# Nanobody replacements against an ATP synthase subunit

Target, the N-terminal domain of a bacterial ATP synthase delta/epsilon subunit: MKKFKFELVGIEKNYLEEEIEALICETDLGEISILANHHPLITVVKKGEIKIKKNGEIQKILLPFDSILEVKENKARILTMFPI

Starting nanobody: QVQLQESGGGLVQAGGSLRLSCAVSGITGSIDYFYWYRQAPGKQRELVAIIAVNGTPLYADSAKGRFTISRDNTKNTVYLQMDNLKPEDTAVYYCNALHDGKSYWGQGTQVTVSS

This is the structural model for those sequences.
């Protein structure tokens, strides 16, 4: 399974950095799936549960706030609004 | 020598509006992300809004419905339109530019909302 880098970050802290196979999350236009070499994208991801597929296994992560997803250059980054 | 310059702060009556600006010099190309933060006396600095390079915004709950973040990439400038201002919005407002993994802060602009 092709992999890409996934980051979950805030302004001053990196909360998670992993190589994953898929990112599944909810946007204002519905659920999306990000796989390796996905086209560039910037969109809002709704707060709530997201899923990453890592080594064939699904891991669930809770986003406590709406966040910005940026996909480019075989990397997906979720920039989240955590309180400082 | 990256510099951020906030402007547009001042004194306004409750229910009024202000438009803050923050211009970035010393960077070529469009800034990855702009942020607005604020800090009221005796409180911790809090996030107000974020805007990505393509104009996608995200707001803190305290700002939703009253504040609008926008940007002009040709001027490397971010704006915060603040409507229906309340005394609780009184704070120093700071812009932040996040570009190529580096974060740059402005000096801040004072917003004071009288009752």
């Amino acid at each position: 399974m092709k992999k890409f880098k996934f980051e979950l970050v805030g302004i001053e802290k990196n909360y998670l950095e992993e190589e994953i196979e898929a990112l599944i999350c909810e946007t204002d236009l519905g659920e999306i799936s990000i796989l390796a070499n996905h086209h560039p994208l910037i969109t809002v991801v709704k707060k709530g549960e997201i899923k990453i597929k890592k080594n064939g296994e699904i891991q669930k992560i809770l986003l406590p706030f709406d966040s910005i997803l940026e996909v480019k250059e075989n990397k997906a980054r979720i920039l989240t609004m955590f309180p400082i | 020598q990256v510099q951020l310059q906030e402007s547009g702060g001042g004194l306004v009556q409750a229910g009024g509006s202000l438009r803050l600006s923050c211009a970035v010099s010393g960077i070529t190309g469009s800034i990855d992300y702009f942020y607005w933060y604020r800090q009221a006396p005796g409180k911790q600095r809090e996030l107000v809004a974020i805007i990505a390079v393509n104009g996608t915004p995200l707001y803190a709950d305290s700002a939703k419905g009253r504040f609008t973040i926008s940007r002009d990439n040709t001027k490397n400038t971010v704006y915060l339109q603040m409507d229906n201002l309340k005394p609780e919005d009184t704070a120093v407002y700071y812009c932040n530019a996040l570009h190529d993994g580096k974060s740059y802060w402005g000096q801040g602009t004072q917003v004071t909302v009288s009752s």

The target site is largely hydrophobic, with strand residues Val9, Ile42, Val44, Ile68 and Leu79 and loop residues Ile11, Met81 and Ile84. Charged residues include Glu12, Glu70 and Arg77. Nanobody numbering is sequential.

All structures and outcomes here are model predictions, plausible but untested by experiment.

## Proline 57 to serine, glycine 101 to leucine

Problem: What follows from freeing the CDR2 backbone and adding a CDR3 side chain?

Solution: The variant ranks higher and is carried forward. Ser57, like proline, only grazes target Val44. Leu101 brushes target Glu7, Val9 and Arg77, where glycine had no steady contact. Binder Tyr33 also gains packing on Arg77. Either replacement could be responsible.

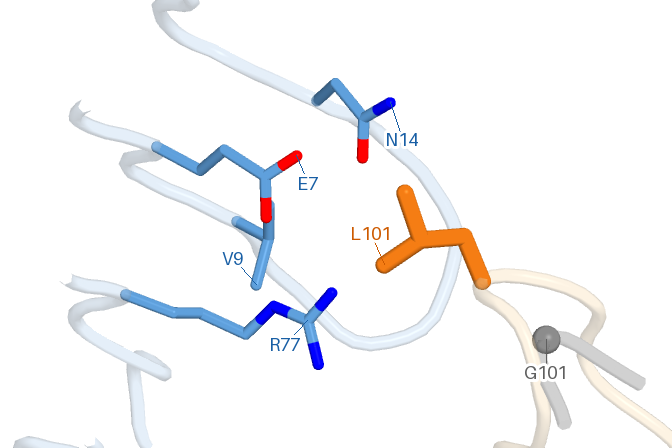
Glycine 101 to leucine near target Glu7, Val9 and Arg77, with old side chains gray, new ones orange and the target blue. The close-ups each come from a single predicted structure, whose polar contacts are dashed; some don't hold up in repeat predictions, and the text doesn't count them.

## Tyrosine 35 to tryptophan, isoleucine 50 to leucine, leucine 58 to valine

Problem: How does the design fare with a larger CDR1 ring and reshaped CDR2 hydrophobes?

Solution: It is a better predicted binder and becomes the best design so far. Trp35 keeps target Ile11 and trades Leu79 for Gly10, Thr80 and Met81, plausibly covering more nonpolar surface. Leu50 keeps target Ile68 and exchanges Met81 for Leu79, while the smaller Val58 retains leucine's contacts.

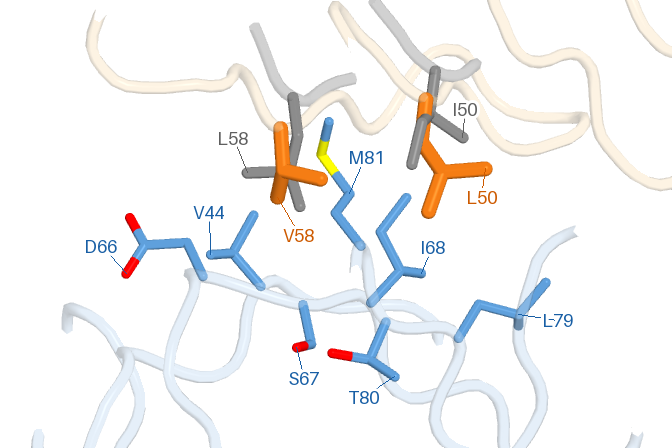
Leucine 58 to valine and isoleucine 50 to leucine, with target Val44, Ile68 and Met81.

## Glycine 29 to serine, threonine 56 to valine

Problem: Does adding a hydroxyl in CDR1 and removing one in CDR2 matter?

Solution: The ranking hardly moves, so neither replacement is kept. Position 29 still has no steady contact. Val56 matches threonine's shape and likewise rests on target Ile42, Thr43 and Ile68, suggesting that the hydroxyl is dispensable.

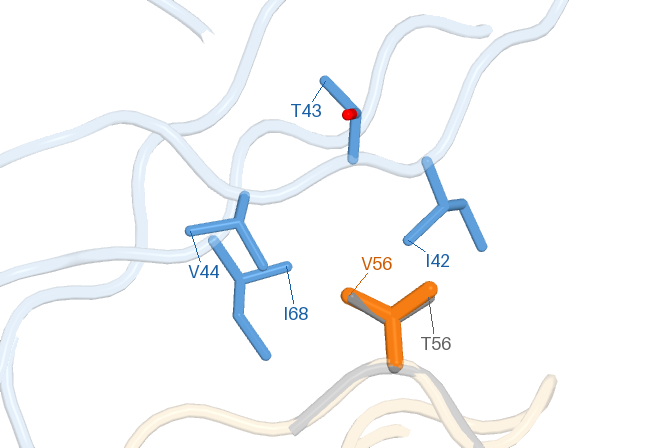
Threonine 56 to valine beside target Ile42, Thr43 and Ile68.

## Tryptophan 35 to histidine, valine 58 to histidine

Problem: What does histidine do at these CDR1 and CDR2 contacts?

Solution: The variant ranks far lower and is dropped. The model cannot place it reliably. Trp35 and Val58 cover target Ile11, Ile68 and Met81 between them, greasy surfaces that probably suit a polar ring poorly.

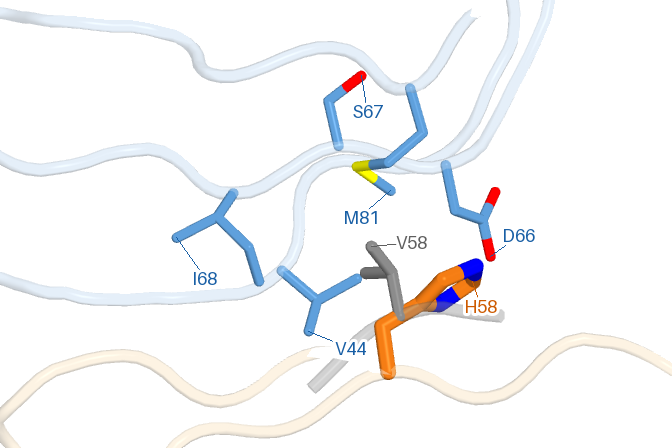
Valine 58 to histidine, with target Val44, Ile68 and Met81.

## Valine 53 to proline, asparagine 96 to valine

Problem: What comes of a stiffer CDR2 and a less polar CDR3?

Solution: Predicted binding is about unchanged, and the best design so far stands. Pro53 skims target Ile42 as valine did. Val96 packs on target Ile11 as asparagine did, so the amide appears unnecessary.

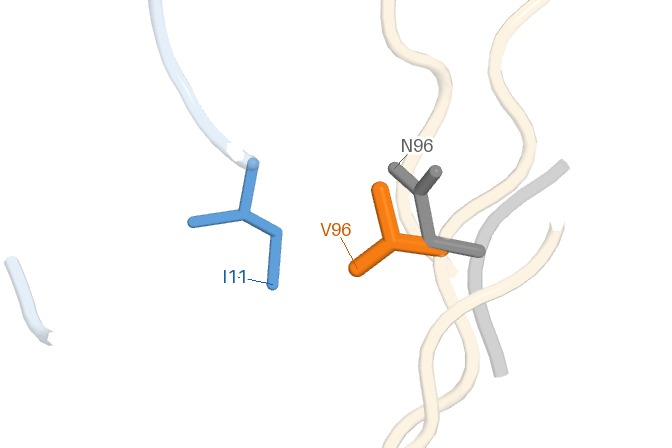
Asparagine 96 to valine beside target Ile11.

## Leucine 50 to valine, leucine 98 to tyrosine

Problem: What happens when a CDR2 side chain shrinks and a CDR3 one grows?

Solution: The pair is predicted to strengthen binding and is adopted. Val50 releases target Leu79 but holds Ile68. Leu98 only brushed target Val9 and Leu79, whereas Tyr98 packs on Ile11. That ring may supply the gain, though neither replacement is tried alone.

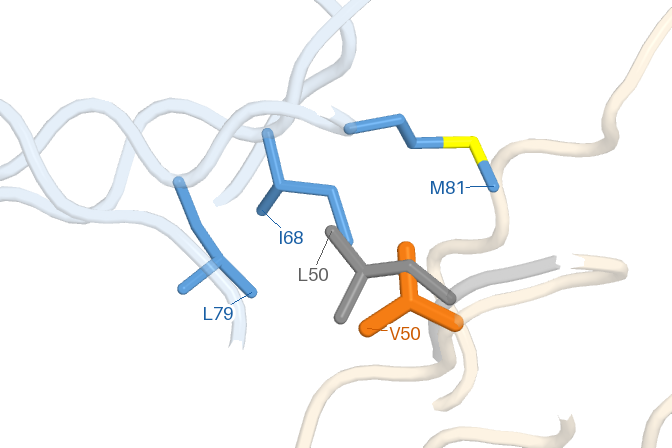
Leucine 50 to valine, with target Ile68, Leu79 and Met81.

## Tyrosine 59 to valine, asparagine 96 to tryptophan

Problem: How does removing a ring from CDR2 and adding one to CDR3 turn out?

Solution: The variant is a poorer predicted binder and is set aside. Val59 loses tyrosine's light touch on target Met81. Trp96 adds packing on target Glu12 and a hydrogen bond to Ile11's backbone, but binder Trp35 and Val58 leave Met81. The added bulk may displace its neighbors.

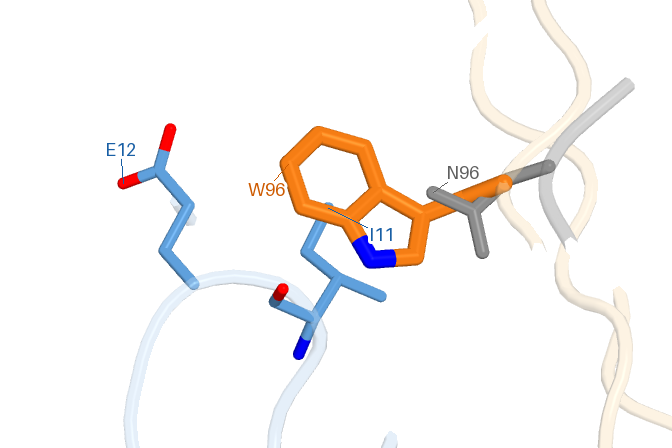
Asparagine 96 to tryptophan beside target Ile11 and Glu12.

## Tyrosine 33 to phenylalanine, threonine 56 to leucine

Problem: What is the effect of removing hydroxyls from CDR1 and CDR2?

Solution: Predicted binding weakens sharply, and both replacements are discarded. Phe33 still packs on target Leu79 but cannot make tyrosine's hydrogen bonds to Glu70 and Arg77. Leu56 keeps target Ile42 and Thr43 and adds Val44, leaving the lost bonds as the likelier cause.

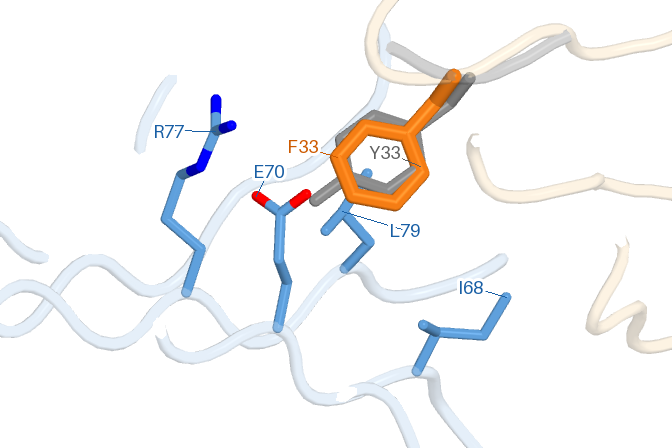
Tyrosine 33 to phenylalanine, with target Glu70, Arg77 and Leu79.

## Tyrosine 33 to arginine, asparagine 54 to threonine, valine 58 to alanine

Problem: How do a CDR1 charge and smaller CDR2 side chains fare?

Solution: This variant ranks much lower and is not kept. Its placement is uncertain. Arg33 might be repelled by target Arg77, alanine offers less to the patch around target Ile68, and Thr54 may alter packing on target Ile42.

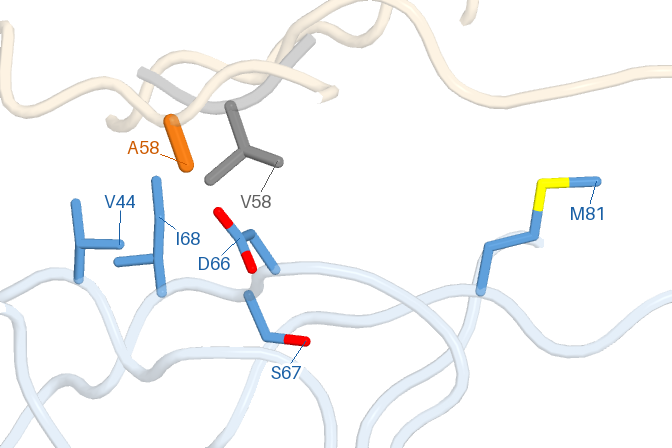
Valine 58 to alanine, with target Val44, Ile68 and Met81.

## Tryptophan 35 to tyrosine, asparagine 96 to phenylalanine, serine 103 to histidine

Problem: What results from a smaller CDR1 ring and new CDR3 rings?

Solution: The result is a much poorer predicted binder, also dropped. Tyr35 keeps target Leu79 but loses Gly10, Ile11 and Met81. Phe96 stays on Ile11, and His103 adds a hydrogen bond to Gly10's backbone, apparently without compensating.

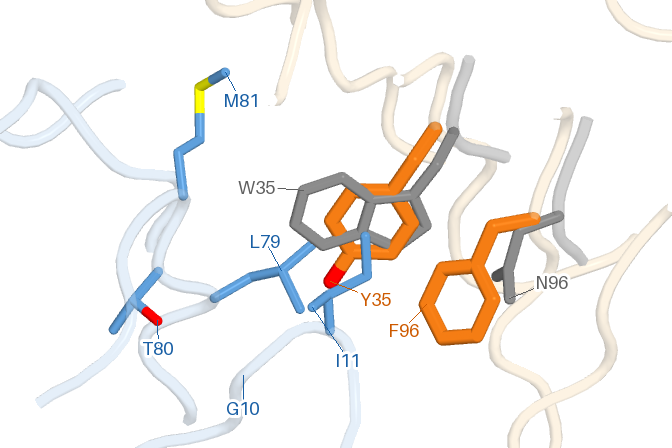
Tryptophan 35 to tyrosine and asparagine 96 to phenylalanine, with target Gly10, Ile11 and Met81.

## Tyrosine 33 to leucine, serine 103 to tyrosine

Problem: What if CDR1 gives up a tyrosine and CDR3 gains one?

Solution: The ranking falls steeply, so the best design so far stays. Leu33 packs on target Leu79 and Met81 but cannot hydrogen-bond to Glu70 or Arg77. Tyr103 bonds to the target backbone at Gly10 instead of Ile11 and may crowd that loop, since binder Trp35 loses Ile11.

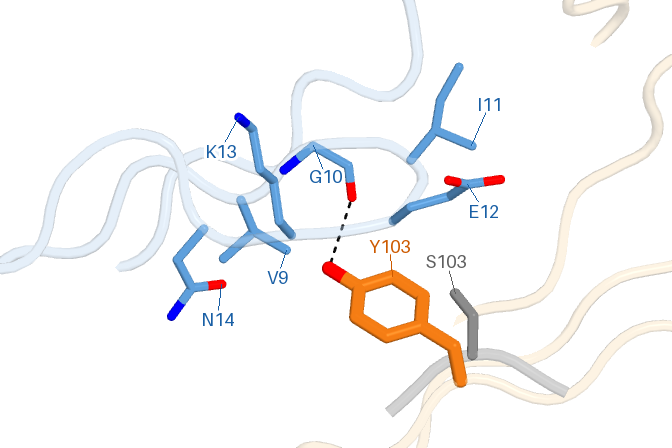
Serine 103 to tyrosine beside target Gly10, Ile11 and Glu12.

## Tyrosine 98 to aspartate, leucine 101 to valine

Problem: How does CDR3 respond to shorter side chains, one of them charged?

Solution: These replacements are predicted to weaken binding greatly and are discarded. Neither new residue contacts the target steadily. Tyrosine's packing on target Ile11 disappears, and a carboxylate is probably a poor substitute there. Leucine's light contact around target Val9 goes too.

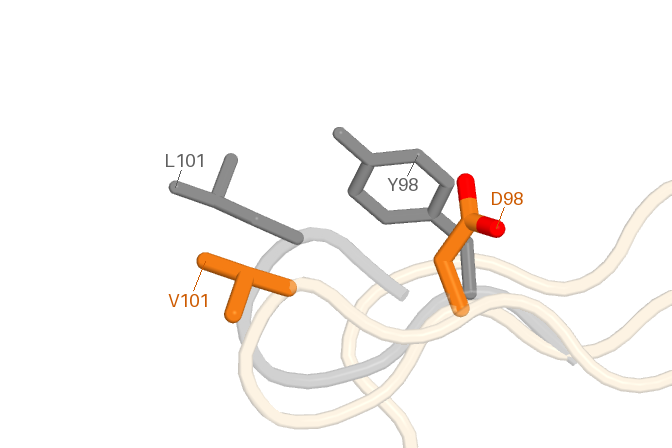
Tyrosine 98 to aspartate and leucine 101 to valine, with the old binder laid onto the new pose and no target residue close enough to draw.

## Tyrosine 33 to aspartate, serine 57 to glycine

Problem: What do an acidic CDR1 residue and a more flexible CDR2 bring?

Solution: The variant ranks far lower and is abandoned. No dependable pose emerges. Aspartate lacks tyrosine's reach and ring and could repel target Glu70. Ser57 merely grazed target Val44, though glycine might loosen the loop.

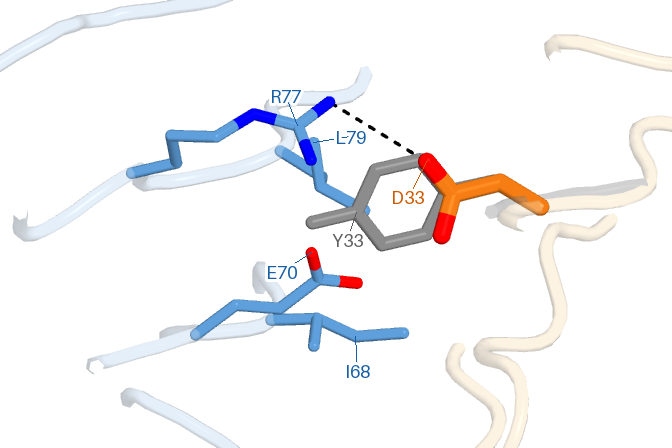
Tyrosine 33 to aspartate, with target Glu70, Arg77 and Leu79.

## Serine 57 to alanine, tyrosine 59 to leucine

Problem: Do nonpolar replacements at these CDR2 positions make a difference?

Solution: The variant ranks about level and is not adopted. Ala57 brushes target Ile68 as well as Val44, and Leu59 touches target Met81 as lightly as tyrosine did. Both positions seem peripheral.

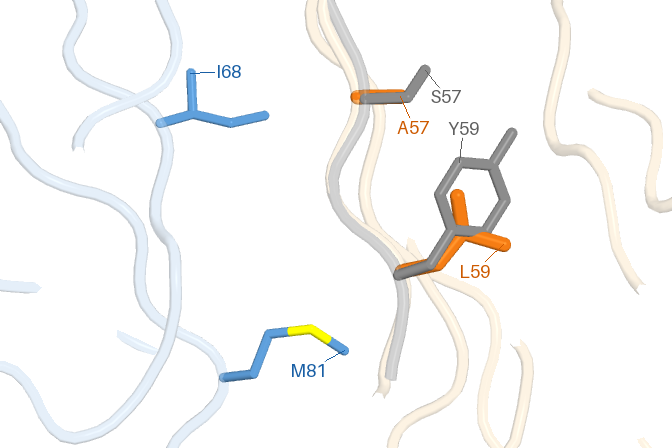
Serine 57 to alanine and tyrosine 59 to leucine, near target Ile68 and Met81.

## Tryptophan 35 to tyrosine, valine 50 to isoleucine

Problem: What happens when these CDR1 and CDR2 positions regain their starting residues?

Solution: Predicted binding is far weaker, and the variant is dropped. Ile50 packs on target Ile68 just as valine does. Tyr35 holds target Ile11 and Leu79 but loses Gly10 and Met81, pointing to tryptophan's breadth as the likely difference.

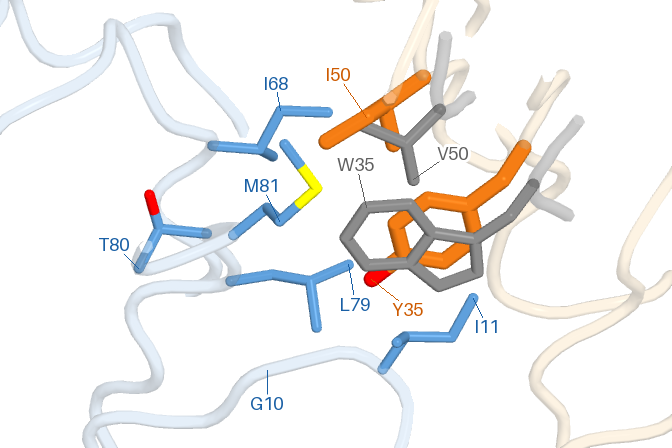
Tryptophan 35 to tyrosine and valine 50 to isoleucine, with target Ile11, Ile68 and Met81.

## Tryptophan 35 to glutamate, tyrosine 59 to isoleucine

Problem: How does a CDR1 carboxylate fare alongside a branched CDR2 side chain?

Solution: This is a far poorer predicted binder and is not retained. Glu35 gives up tryptophan's packing and only grazes target Leu79, as expected of a charge facing nonpolar surface. Ile59 has no steady contact with target Met81.

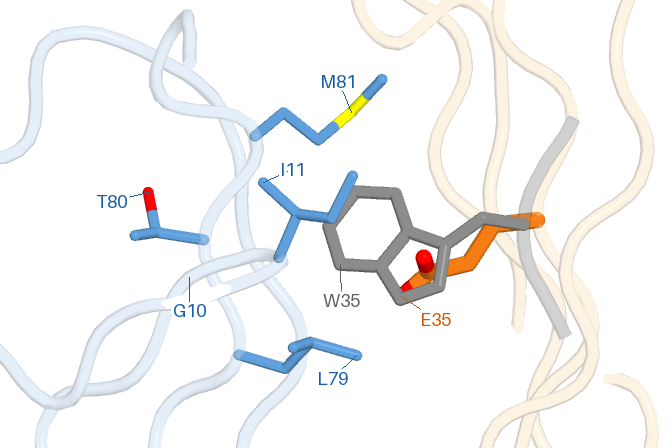
Tryptophan 35 to glutamate, with target Ile11, Leu79 and Met81.

## Tyrosine 33 to serine, asparagine 54 to serine

Problem: What is the effect of small hydroxyl side chains in CDR1 and CDR2?

Solution: The variant ranks much lower and is discarded. The model finds no trustworthy placement. Ser33 is probably too short to bridge target Glu70 and Arg77, and Ser54 may lose asparagine's packing on target Ile42.

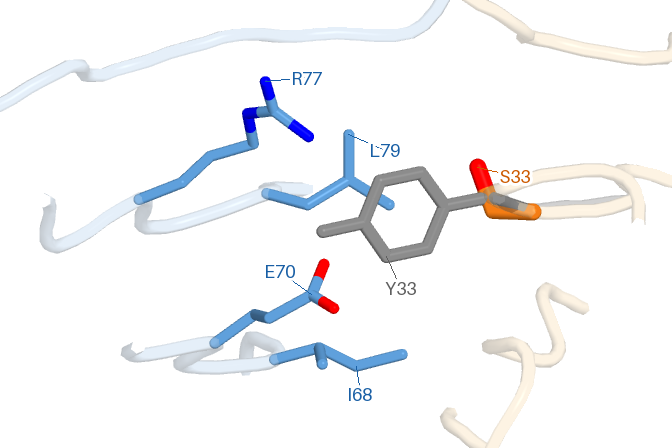
Tyrosine 33 to serine, with the variant laid onto the earlier design's pose near target Glu70 and Arg77.

## What this target wants

The best design overall carries Trp35, Val50, Ser57, Val58, Tyr98 and Leu101. It ranks far above the start, with a confidently predicted interface.

Final nanobody: QVQLQESGGGLVQAGGSLRLSCAVSGITGSIDYFWWYRQAPGKQRELVAVIAVNGTSVYADSAKGRFTISRDNTKNTVYLQMDNLKPEDTAVYYCNAYHDLKSYWGQGTQVTVSS

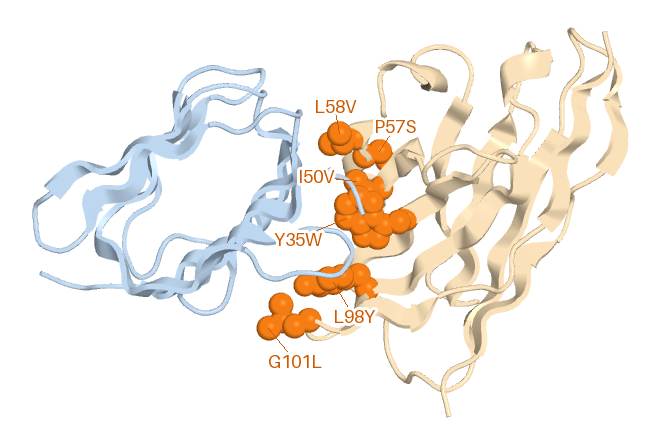
The final complex, with target pale blue, binder pale orange and side chains differing from the start as orange spheres.

The predictions favor tyrosine at binder position 33, its hydroxyl bonding to target Glu70 and Arg77 and its ring covering Leu79. They favor tryptophan at 35, spanning target Gly10, Ile11, Leu79 and Met81. Every variant giving up either residue ranks far lower, although each also changes something else.

Compact hydrophobic side chains at binder positions 50 and 58 suit target Ile68, and an aromatic at 98 suits Ile11. Framework Tyr37, Arg45, Leu47 and Trp105 pack on target Ile84. Binder positions 29, 53, 56, 57 and 59 tolerate some replacements.

The predictions discourage charged or polar replacements at binder positions 35, 58 and 98, and bulky rings at 96 and 103, even when these add contacts.